Variants of an antibody Fv designed against an archaeal PemK family protein

The target is a PemK family protein from Archaea. The site spans several loops, neighbouring strands and a short helix.

Target sequence: MAYAQGSVVIAPATFKRGQRPYLVVSNADRPFFGDRYTVAVITSTERDDAVPIAERSLTEGELKTYPSYVSPWSLHVFPEQDIVKRVAQVDTGTMRTVADRIQAFTRVL

Starting Fv: VH: QVQLVQSGAEVKKPGASVKVSCKAFGYTFTEYVIHWVRQAPGQGLEWVGWINPKDGKTNYAQKFQGRVTMTRDTSISTAYMELSRLRSDDTAVYYCAREQLYNGDLGIWGQGTMVTVSS VL: DIQMTQSPSSVSASVGDRVTIACRASESIENDLNWYQQRPGKAPQLLIYAARWLASGVPSRFSGSGSGTDFTLTINSLQPEDFATYYCQQDKDDPLTFGGGTKLEIK

Co-folded model of the target and the binder:
């Protein structure tokens, strides 16, 4: 099963034992799509430049806490086997904001 | 309709092993992590570990490392917990539980399996 | 490991009373706290997740509050079925850990 861009997935936390939600930011054009995914961290803590996820930002599924926040500067790669499940889908408007912030932080100055 | 049904009570001697089963109904078994939690008579709840049915990955409490093995059979929607080298202080009710949403909010519980270890 | 401390260990109350149960974590767990009810001889049942949200089918007389390290379960207008043991549990990090429990007894 391939996880589409905008999926919220559960996968291991990098620096702690346990599992956390992540936002799939990679699309079907990513090399190794279906086997590997580029994701952004989701937290419950508001920070500058984080992108909020309100209940209305989801087209499907749910999170435990609203608002939650995407950290567009905190990107990871997970193999498909590390993903436990998909719990939600983020709307296209929020995804555009996230993608714009990733691009803003990676553009050449 | 979502439920977990566990195997029956077991009586064991010290040094033996026990394997408890947990059959899932009413949902897609591979989409939710299964936790195991035990409760000694008159005592509180103690987390044993979890298994992800999708890939069989596990995480065990350090106290049980080397003595517990969690497995699953996705063809029959069943999780298993095996505890070896039993001691009298392993006497407890063993519960399987499924997450309600994710990450340890245990919303669906089996009925429990009493494991008694006595000489 | 994150240690969870509940107080009191037991409380006596009457039907109609308001009861408050406290839970403290040894370090911040943000809002990653669950509450369970366990009636004698039964499996635990999830009451509250993420510190304050009612699980499906849980009556509105139950409420949860707190964040960080200090959390409270409140039961307004106790009913006969509420006499049970209550546990808090953190799901911030593995191992999952439970409080020692609070036994709510009829007065």
């Amino acid at each position: 099963m391939a996880y589409a861009q905008g999926s919220v997935v559960i996968a291991p936390a990098t620096f702690k034992r346990g599992q956390r939600p992540y936002l799939v930011v990679s699309n079907a054009d990513r090399p190794f799509f279906g086997d590997r995914y580029t994701v952004a961290v989701i937290t419950s803590t508001e920070r500058d430049d984080a992108v909020p996820i309100a209940e209305r930002s989801l087209t499907e599924g749910e999170l435990k806490t609203y608002p939650s926040y995407v950290s567009p500067w905190s990107l990871h790669v997970f193999p498909e086997q590390d993903i436990v499940k998909r719990v939600a889908q983020v709307d296209t408007g929020t995804m555009r904001t996230v993608a714009d912030r990733i691009q803003a932080f990676t553009r050449v100055l | 309709q979502v439920q977990l049904v566990q195997s029956g009570a077991e009586v064991k001697k010290p040094g033996a092993s026990v394997k408890v089963s947990c059959k899932a109904f009413g949902y897609t078994f591979t989409e939710y992590v299964i936790h195991w939690v035990r409760q000694a008579p008159g005592q509180g709840l103690e987390w044993v570990g979890w298994i992800n049915p999708k890939d069989g990955k596990t995480n065990y409490a350090q106290k049980f490392q080397g003595r517990v093995t969690m497995t699953r059979d996705t063809s029959i929607s069943t999780a298993y917990m095996e505890l070896s080298r039993l001691r009298s202080d392993d006497t407890a009710v063993y519960y399987c539980a499924r997450e309600q949403l994710y990450n340890g909010d245990l919303g669906i519980w089996g009925q429990g399996t009493m494991v008694t270890v006595s000489s | 490991d994150i240690q969870m401390t509940q107080s009191p260990s037991s409380v006596s109350a009457s039907v109609g009373d308001r009861v408050t149960i406290a839970c403290r974590a040894s370090e911040s767990i943000e809002n990653d706290l669950n509450w369970y009810q366990q009636r004698p001889g039964k499996a635990p049942q999830l009451l509250i997740y993420a510190a304050r949200w009612l699980a499906s089918g849980v009556p509105s007389r139950f409420s949860g509050s707190g964040s960080g390290t200090d959390f409270t379960l409140t039961i307004n207008s106790l009913q006969p079925e509420d006499f049970a043991t209550y546990y808090c549990q953190q799901d911030k990090d593995d191992p999952l850990t439970f409080g020692g429990g609070t036994k709510l007894e009829i007065k």

All structures and binding changes are computational predictions, and none is confirmed by measurement. Numbering is sequential along each chain, and binder residues are marked VH or VL. Each mutant is built on and compared with the incumbent, the best design so far.

From the prediction, it would seem that VH E31F leaves affinity for the target lower. In CDR-H1, VH Glu31 only grazes target Lys85. The phenylalanine mutant cannot be placed reliably on the target, so its contacts offer no explanation.

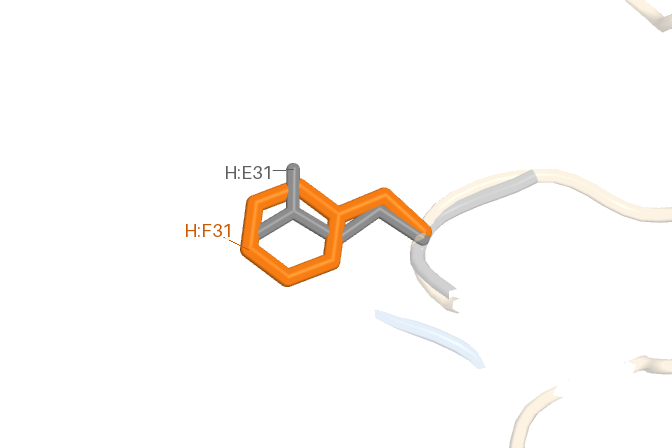
VH E31F overlaid on the incumbent's pose, with the old side chain gray and the new one orange; target residues, blue in close-ups, are too distant to appear. The close-ups each come from a single predicted structure, whose polar contacts are dashed; the text follows the consensus of the predictions, so the two can differ.

VH E31I likely makes the Fv a looser binder than the incumbent, as modelled. Isoleucine replaces the same glutamate beside target Lys85, and the pose is again uncertain. Both mutations remove a negative charge near a lysine, which may contribute.

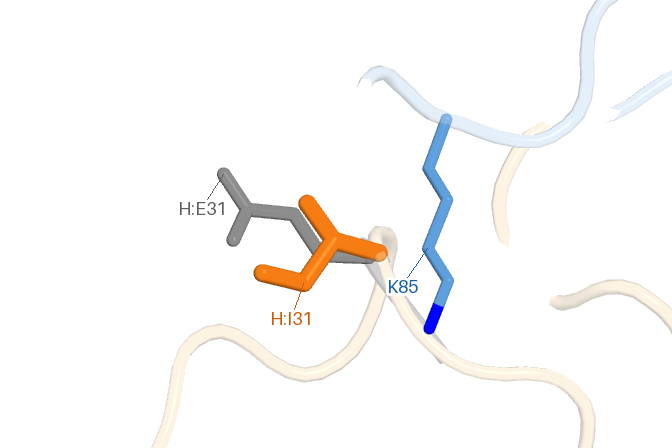
VH E31I overlaid on the incumbent's pose, with target Lys85.

Were the binder to take on VL W53N, the predicted result would be improved binding. Tryptophan and asparagine at this CDR-L2 position both hydrogen-bond to the backbone of target Lys64, but in the mutant VL Ala50 also packs against that lysine. The smaller side chain may let the loop settle closer. This mutant becomes the incumbent.

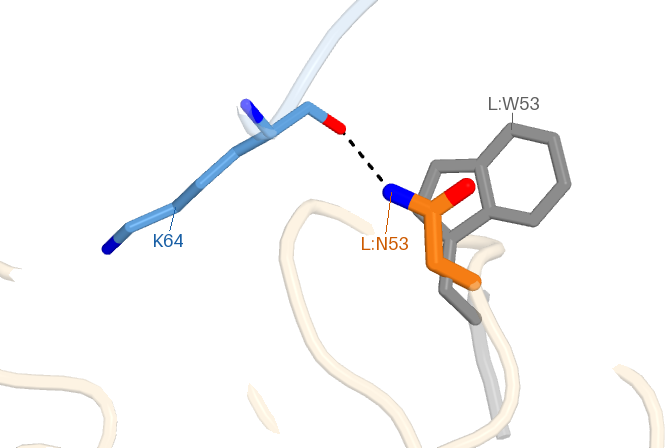
VL W53N with target Lys64.

On the new incumbent, VH E31I worsens predicted affinity. Glutamate and isoleucine both lie at the fringe of target Val84 and Lys85, while elsewhere VL Asp93 loses its hydrogen bond to the backbone of target Arg17. The local contacts explain little, although the result again fits a preference for glutamate over a hydrophobic residue.

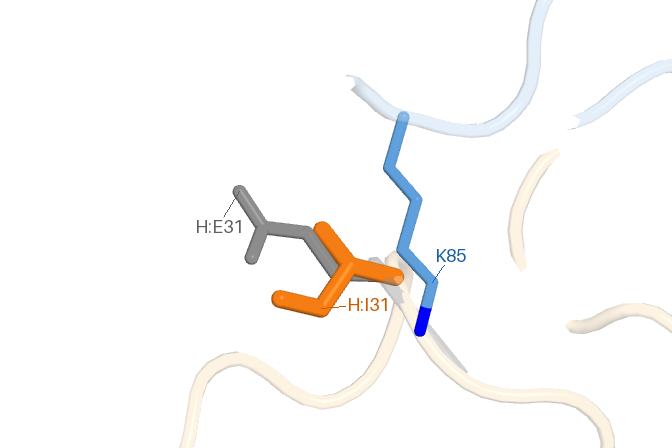
VH E31I with target Lys85.

It would seem that VL K92G leaves computed affinity higher. In CDR-L3, VL Lys92 holds a positive charge close to target Lys16 and Arg20, whereas glycine merely brushes Lys16, so relief of repulsion is a plausible cause. VH Tyr102 also gains packing against target Leu63, and VL Asp93 gains a hydrogen bond to the backbone of target Gly18. The mutation is carried forward.

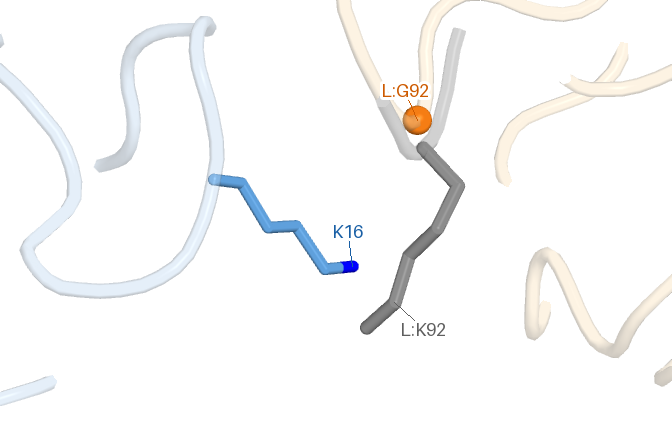
VL K92G with target Lys16.

VH L101S is predicted to make the Fv a far looser binder. In CDR-H3, VH Leu101 rests against target Glu62 and Lys64, and its backbone hydrogen-bonds to target Lys85. Serine keeps the bond but loses the packing, probably because it is too short. Elsewhere, VL Asp1 loses a salt bridge and VL Asp94 a backbone hydrogen bond, both with target Arg17, and VH Tyr102 trades target Leu63 for Pro21.

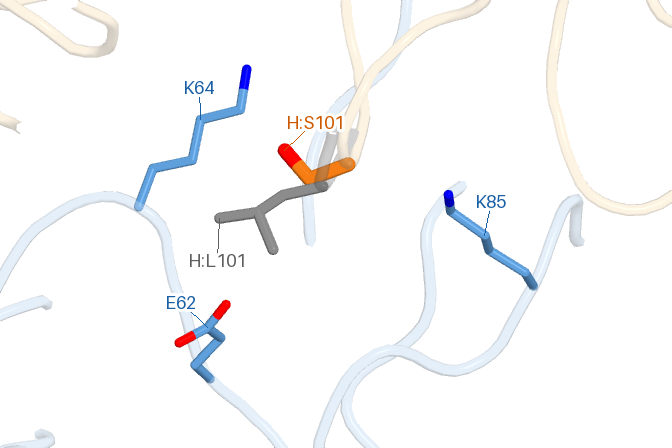
VH L101S with target Glu62, Lys64 and Lys85.

Were the binder to take on VH Y32H, little change in binding would be expected. Either ring at this CDR-H1 position makes only marginal contact with target Lys85. A salt bridge appears between VH Glu99 and that lysine without evident benefit, and the incumbent stays.

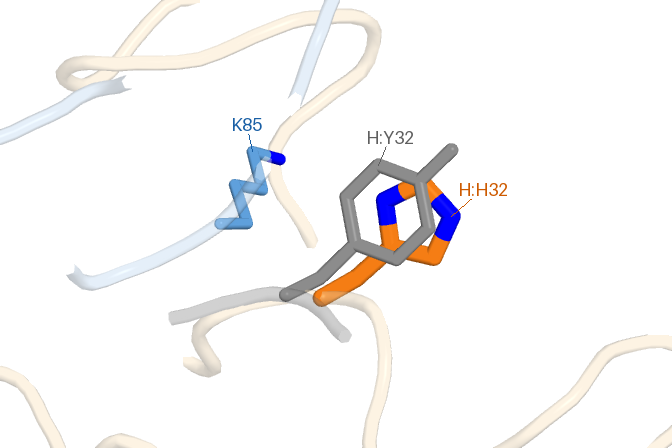
VH Y32H with target Lys85.

With VH L101Y, predicted affinity worsens sharply. Tyrosine retains leucine's packing against target Glu62 and Lys64 and the backbone bond to Lys85. However, VL Ala50 and VL Asn53 lose their contacts with target Lys64, suggesting that the larger ring disturbs the fit around it. A salt bridge forms between VL Glu30 and target Lys16, while that between VL Asp1 and target Arg17 breaks.

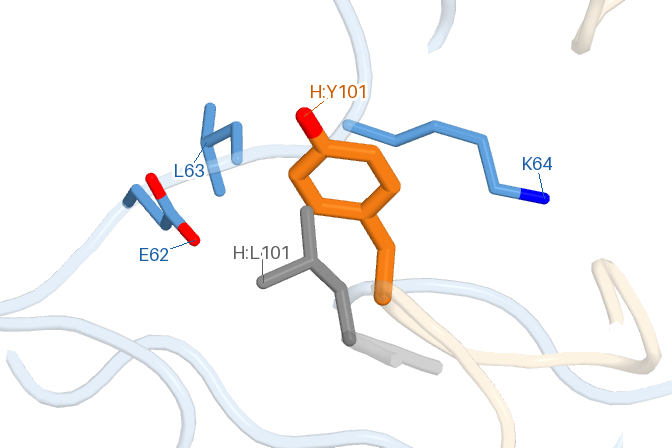
VH L101Y with target Glu62, Leu63 and Lys64.

It would seem that VH L101Q leaves modelled affinity much lower. Glutamine keeps the backbone bond to target Lys85 and the packing against Glu62, to which it adds a hydrogen bond, but it no longer packs against target Lys64. A polar contact apparently cannot replace the fit of a medium-sized aliphatic side chain against the lysine's hydrocarbon stem.

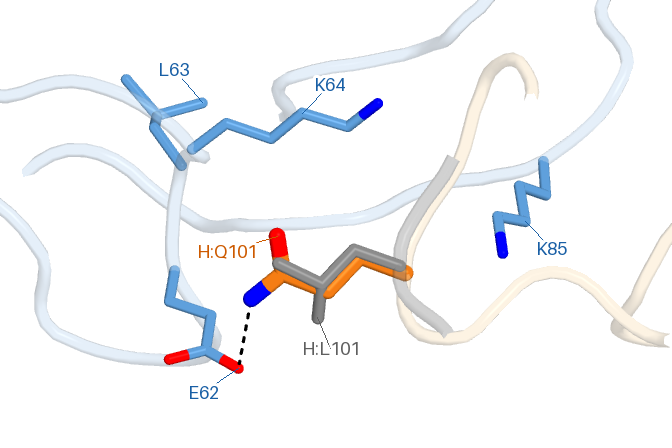
VH L101Q with target Glu62, Leu63, Lys64 and Lys85.

VL A50P likely makes the Fv a looser binder, according to the prediction. Alanine and proline both pack against target Lys64, so the contacts do not account for the loss. Proline's restricted backbone may suit CDR-L2 poorly.

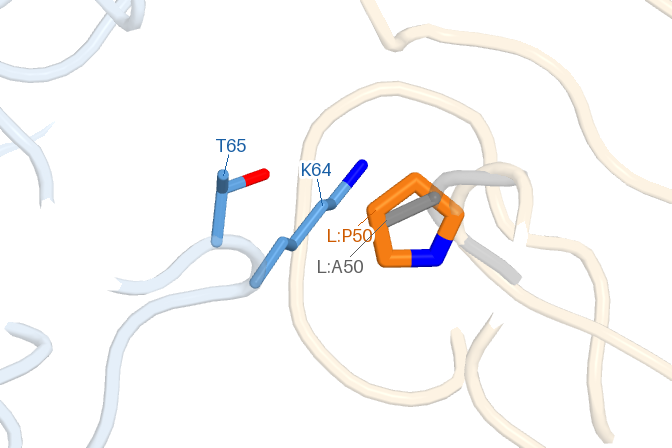
VL A50P with target Lys64 and Thr65.

Were the binder to take on VH N103K, the computed result would be an improvement in binding. In CDR-H3, VH Asn103 lies against target Gln19 and hydrogen-bonds to its backbone. Lysine keeps only the packing, which leaves the gain unexplained. This mutant becomes the incumbent.

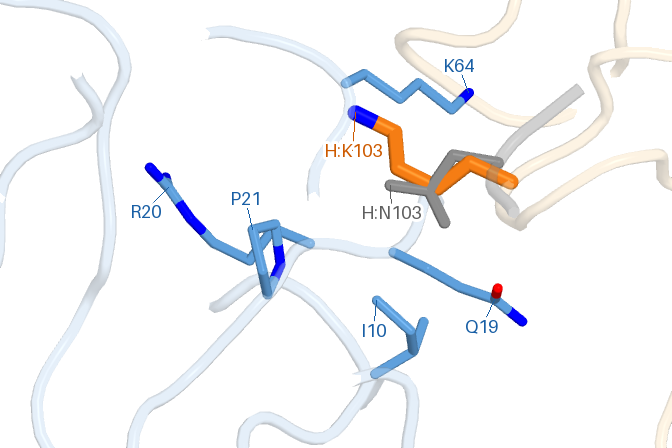
VH N103K with target Ile10, Gln19, Arg20, Pro21 and Lys64.

With VL G92Y, predicted affinity is maintained. The incumbent's backbone hydrogen bond from VL Gly92 to target Lys16 gives way to glancing contacts with Lys16, Gly18 and Gln19. VH Glu99 gains a salt bridge to target Lys85, and VH Lys103 a hydrogen bond to the backbone of target Gln19. Glycine stays, but the tolerance for tyrosine suggests that its advantage over lysine comes from charge more than size.

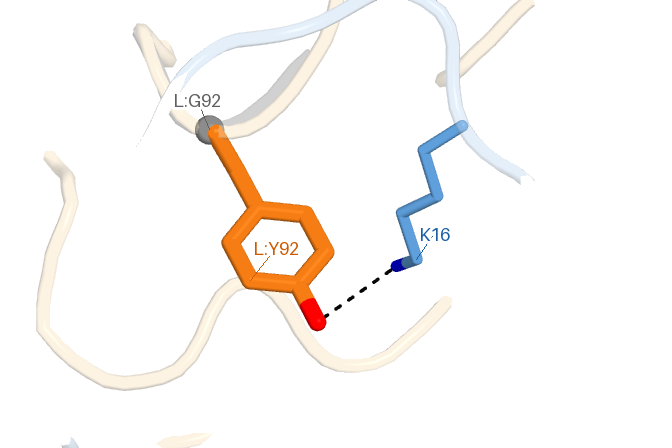
VL G92Y with target Lys16.

It would seem that VL D93N leaves computed affinity about where it was. In CDR-L3, VL Asp93 packs against target Lys16 and Arg17, hydrogen-bonds to the backbones of Arg17 and Gly18, and forms a salt bridge with Arg17. Asparagine retains only the Lys16 packing. VL Asp94 exchanges its packing against target Arg17 for a hydrogen bond between their backbones, which may partly compensate. The mutation is not kept.

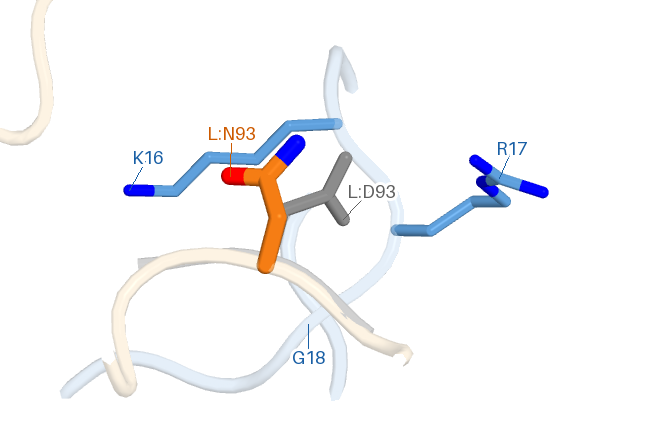
VL D93N with target Lys16, Arg17 and Gly18.

VL E30T is expected to make the Fv neither a tighter nor a looser binder. In CDR-L1, VL Glu30 skims target Ser44 and Thr45, and threonine just reaches Ser44. The position appears peripheral, and the incumbent stands.

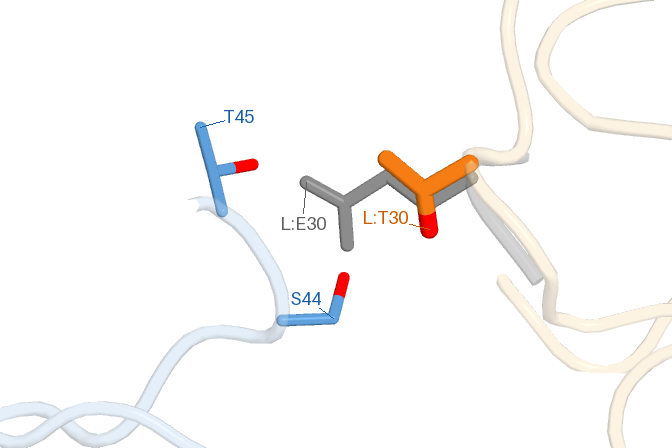
VL E30T with target Ser44 and Thr45.

Were the binder to take on VH Y102D, the predicted result would be a large loss of binding. In CDR-H3, VH Tyr102 sits against target Ile10, Leu63, Lys64 and Val87, and hydrogen-bonds with Lys64 through both backbone and side chain. The mutant yields no reliable bound structure. A short, charged side chain is presumably a poor match for this largely nonpolar patch.

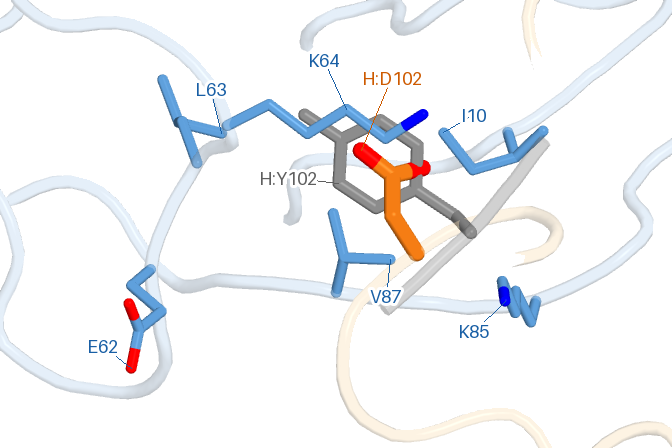
VH Y102D with target Ile10, Glu62, Leu63, Lys64, Lys85 and Val87.

The best design overall carries VL W53N, VL K92G and VH N103K. Its interface is confidently modelled, and it is predicted to bind far better than the starting Fv.

Final Fv: VH: QVQLVQSGAEVKKPGASVKVSCKAFGYTFTEYVIHWVRQAPGQGLEWVGWINPKDGKTNYAQKFQGRVTMTRDTSISTAYMELSRLRSDDTAVYYCAREQLYKGDLGIWGQGTMVTVSS VL: DIQMTQSPSSVSASVGDRVTIACRASESIENDLNWYQQRPGKAPQLLIYAARNLASGVPSRFSGSGSGTDFTLTINSLQPEDFATYYCQQDGDDPLTFGGGTKLEIK

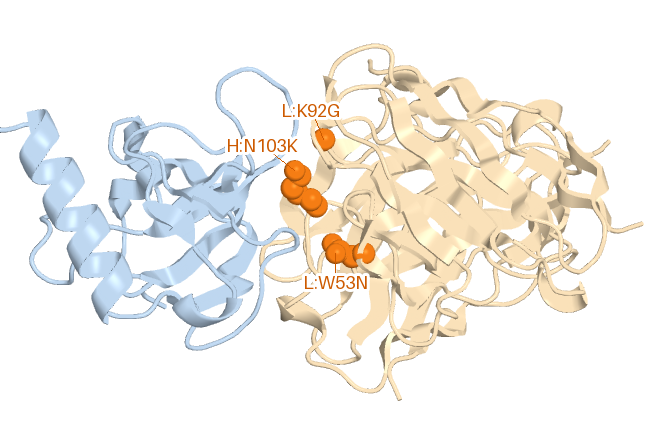
The final complex, with the target pale blue, the binder pale orange and side chains that differ from the start as orange spheres.

The predictions favor an interface centred on target Lys64 and the nonpolar patch beside it. CDR-H3 carries it with leucine at VH 101, where serine, glutamine and tyrosine all fare far worse, and an aromatic tyrosine at VH 102, where aspartate also fares far worse. Around target Lys64, VH Asp105 and VL Asp91 supply salt bridges and VL Tyr49 adds packing, although no mutant tests these three. Nearby, alanine is preferred to proline at VL 50, and a small polar asparagine to tryptophan at VL 53.

Along the basic stretch from target Lys16 to Arg20, the predictions favor an uncharged residue at VL 92 and accept aspartate or asparagine at VL 93. The case against positive charge is local, since lysine is preferred to asparagine at VH 103, beside target Gln19. At the rim, VH 32 tolerates histidine and VL 30 threonine, whereas hydrophobic replacements for VH Glu31 are best avoided.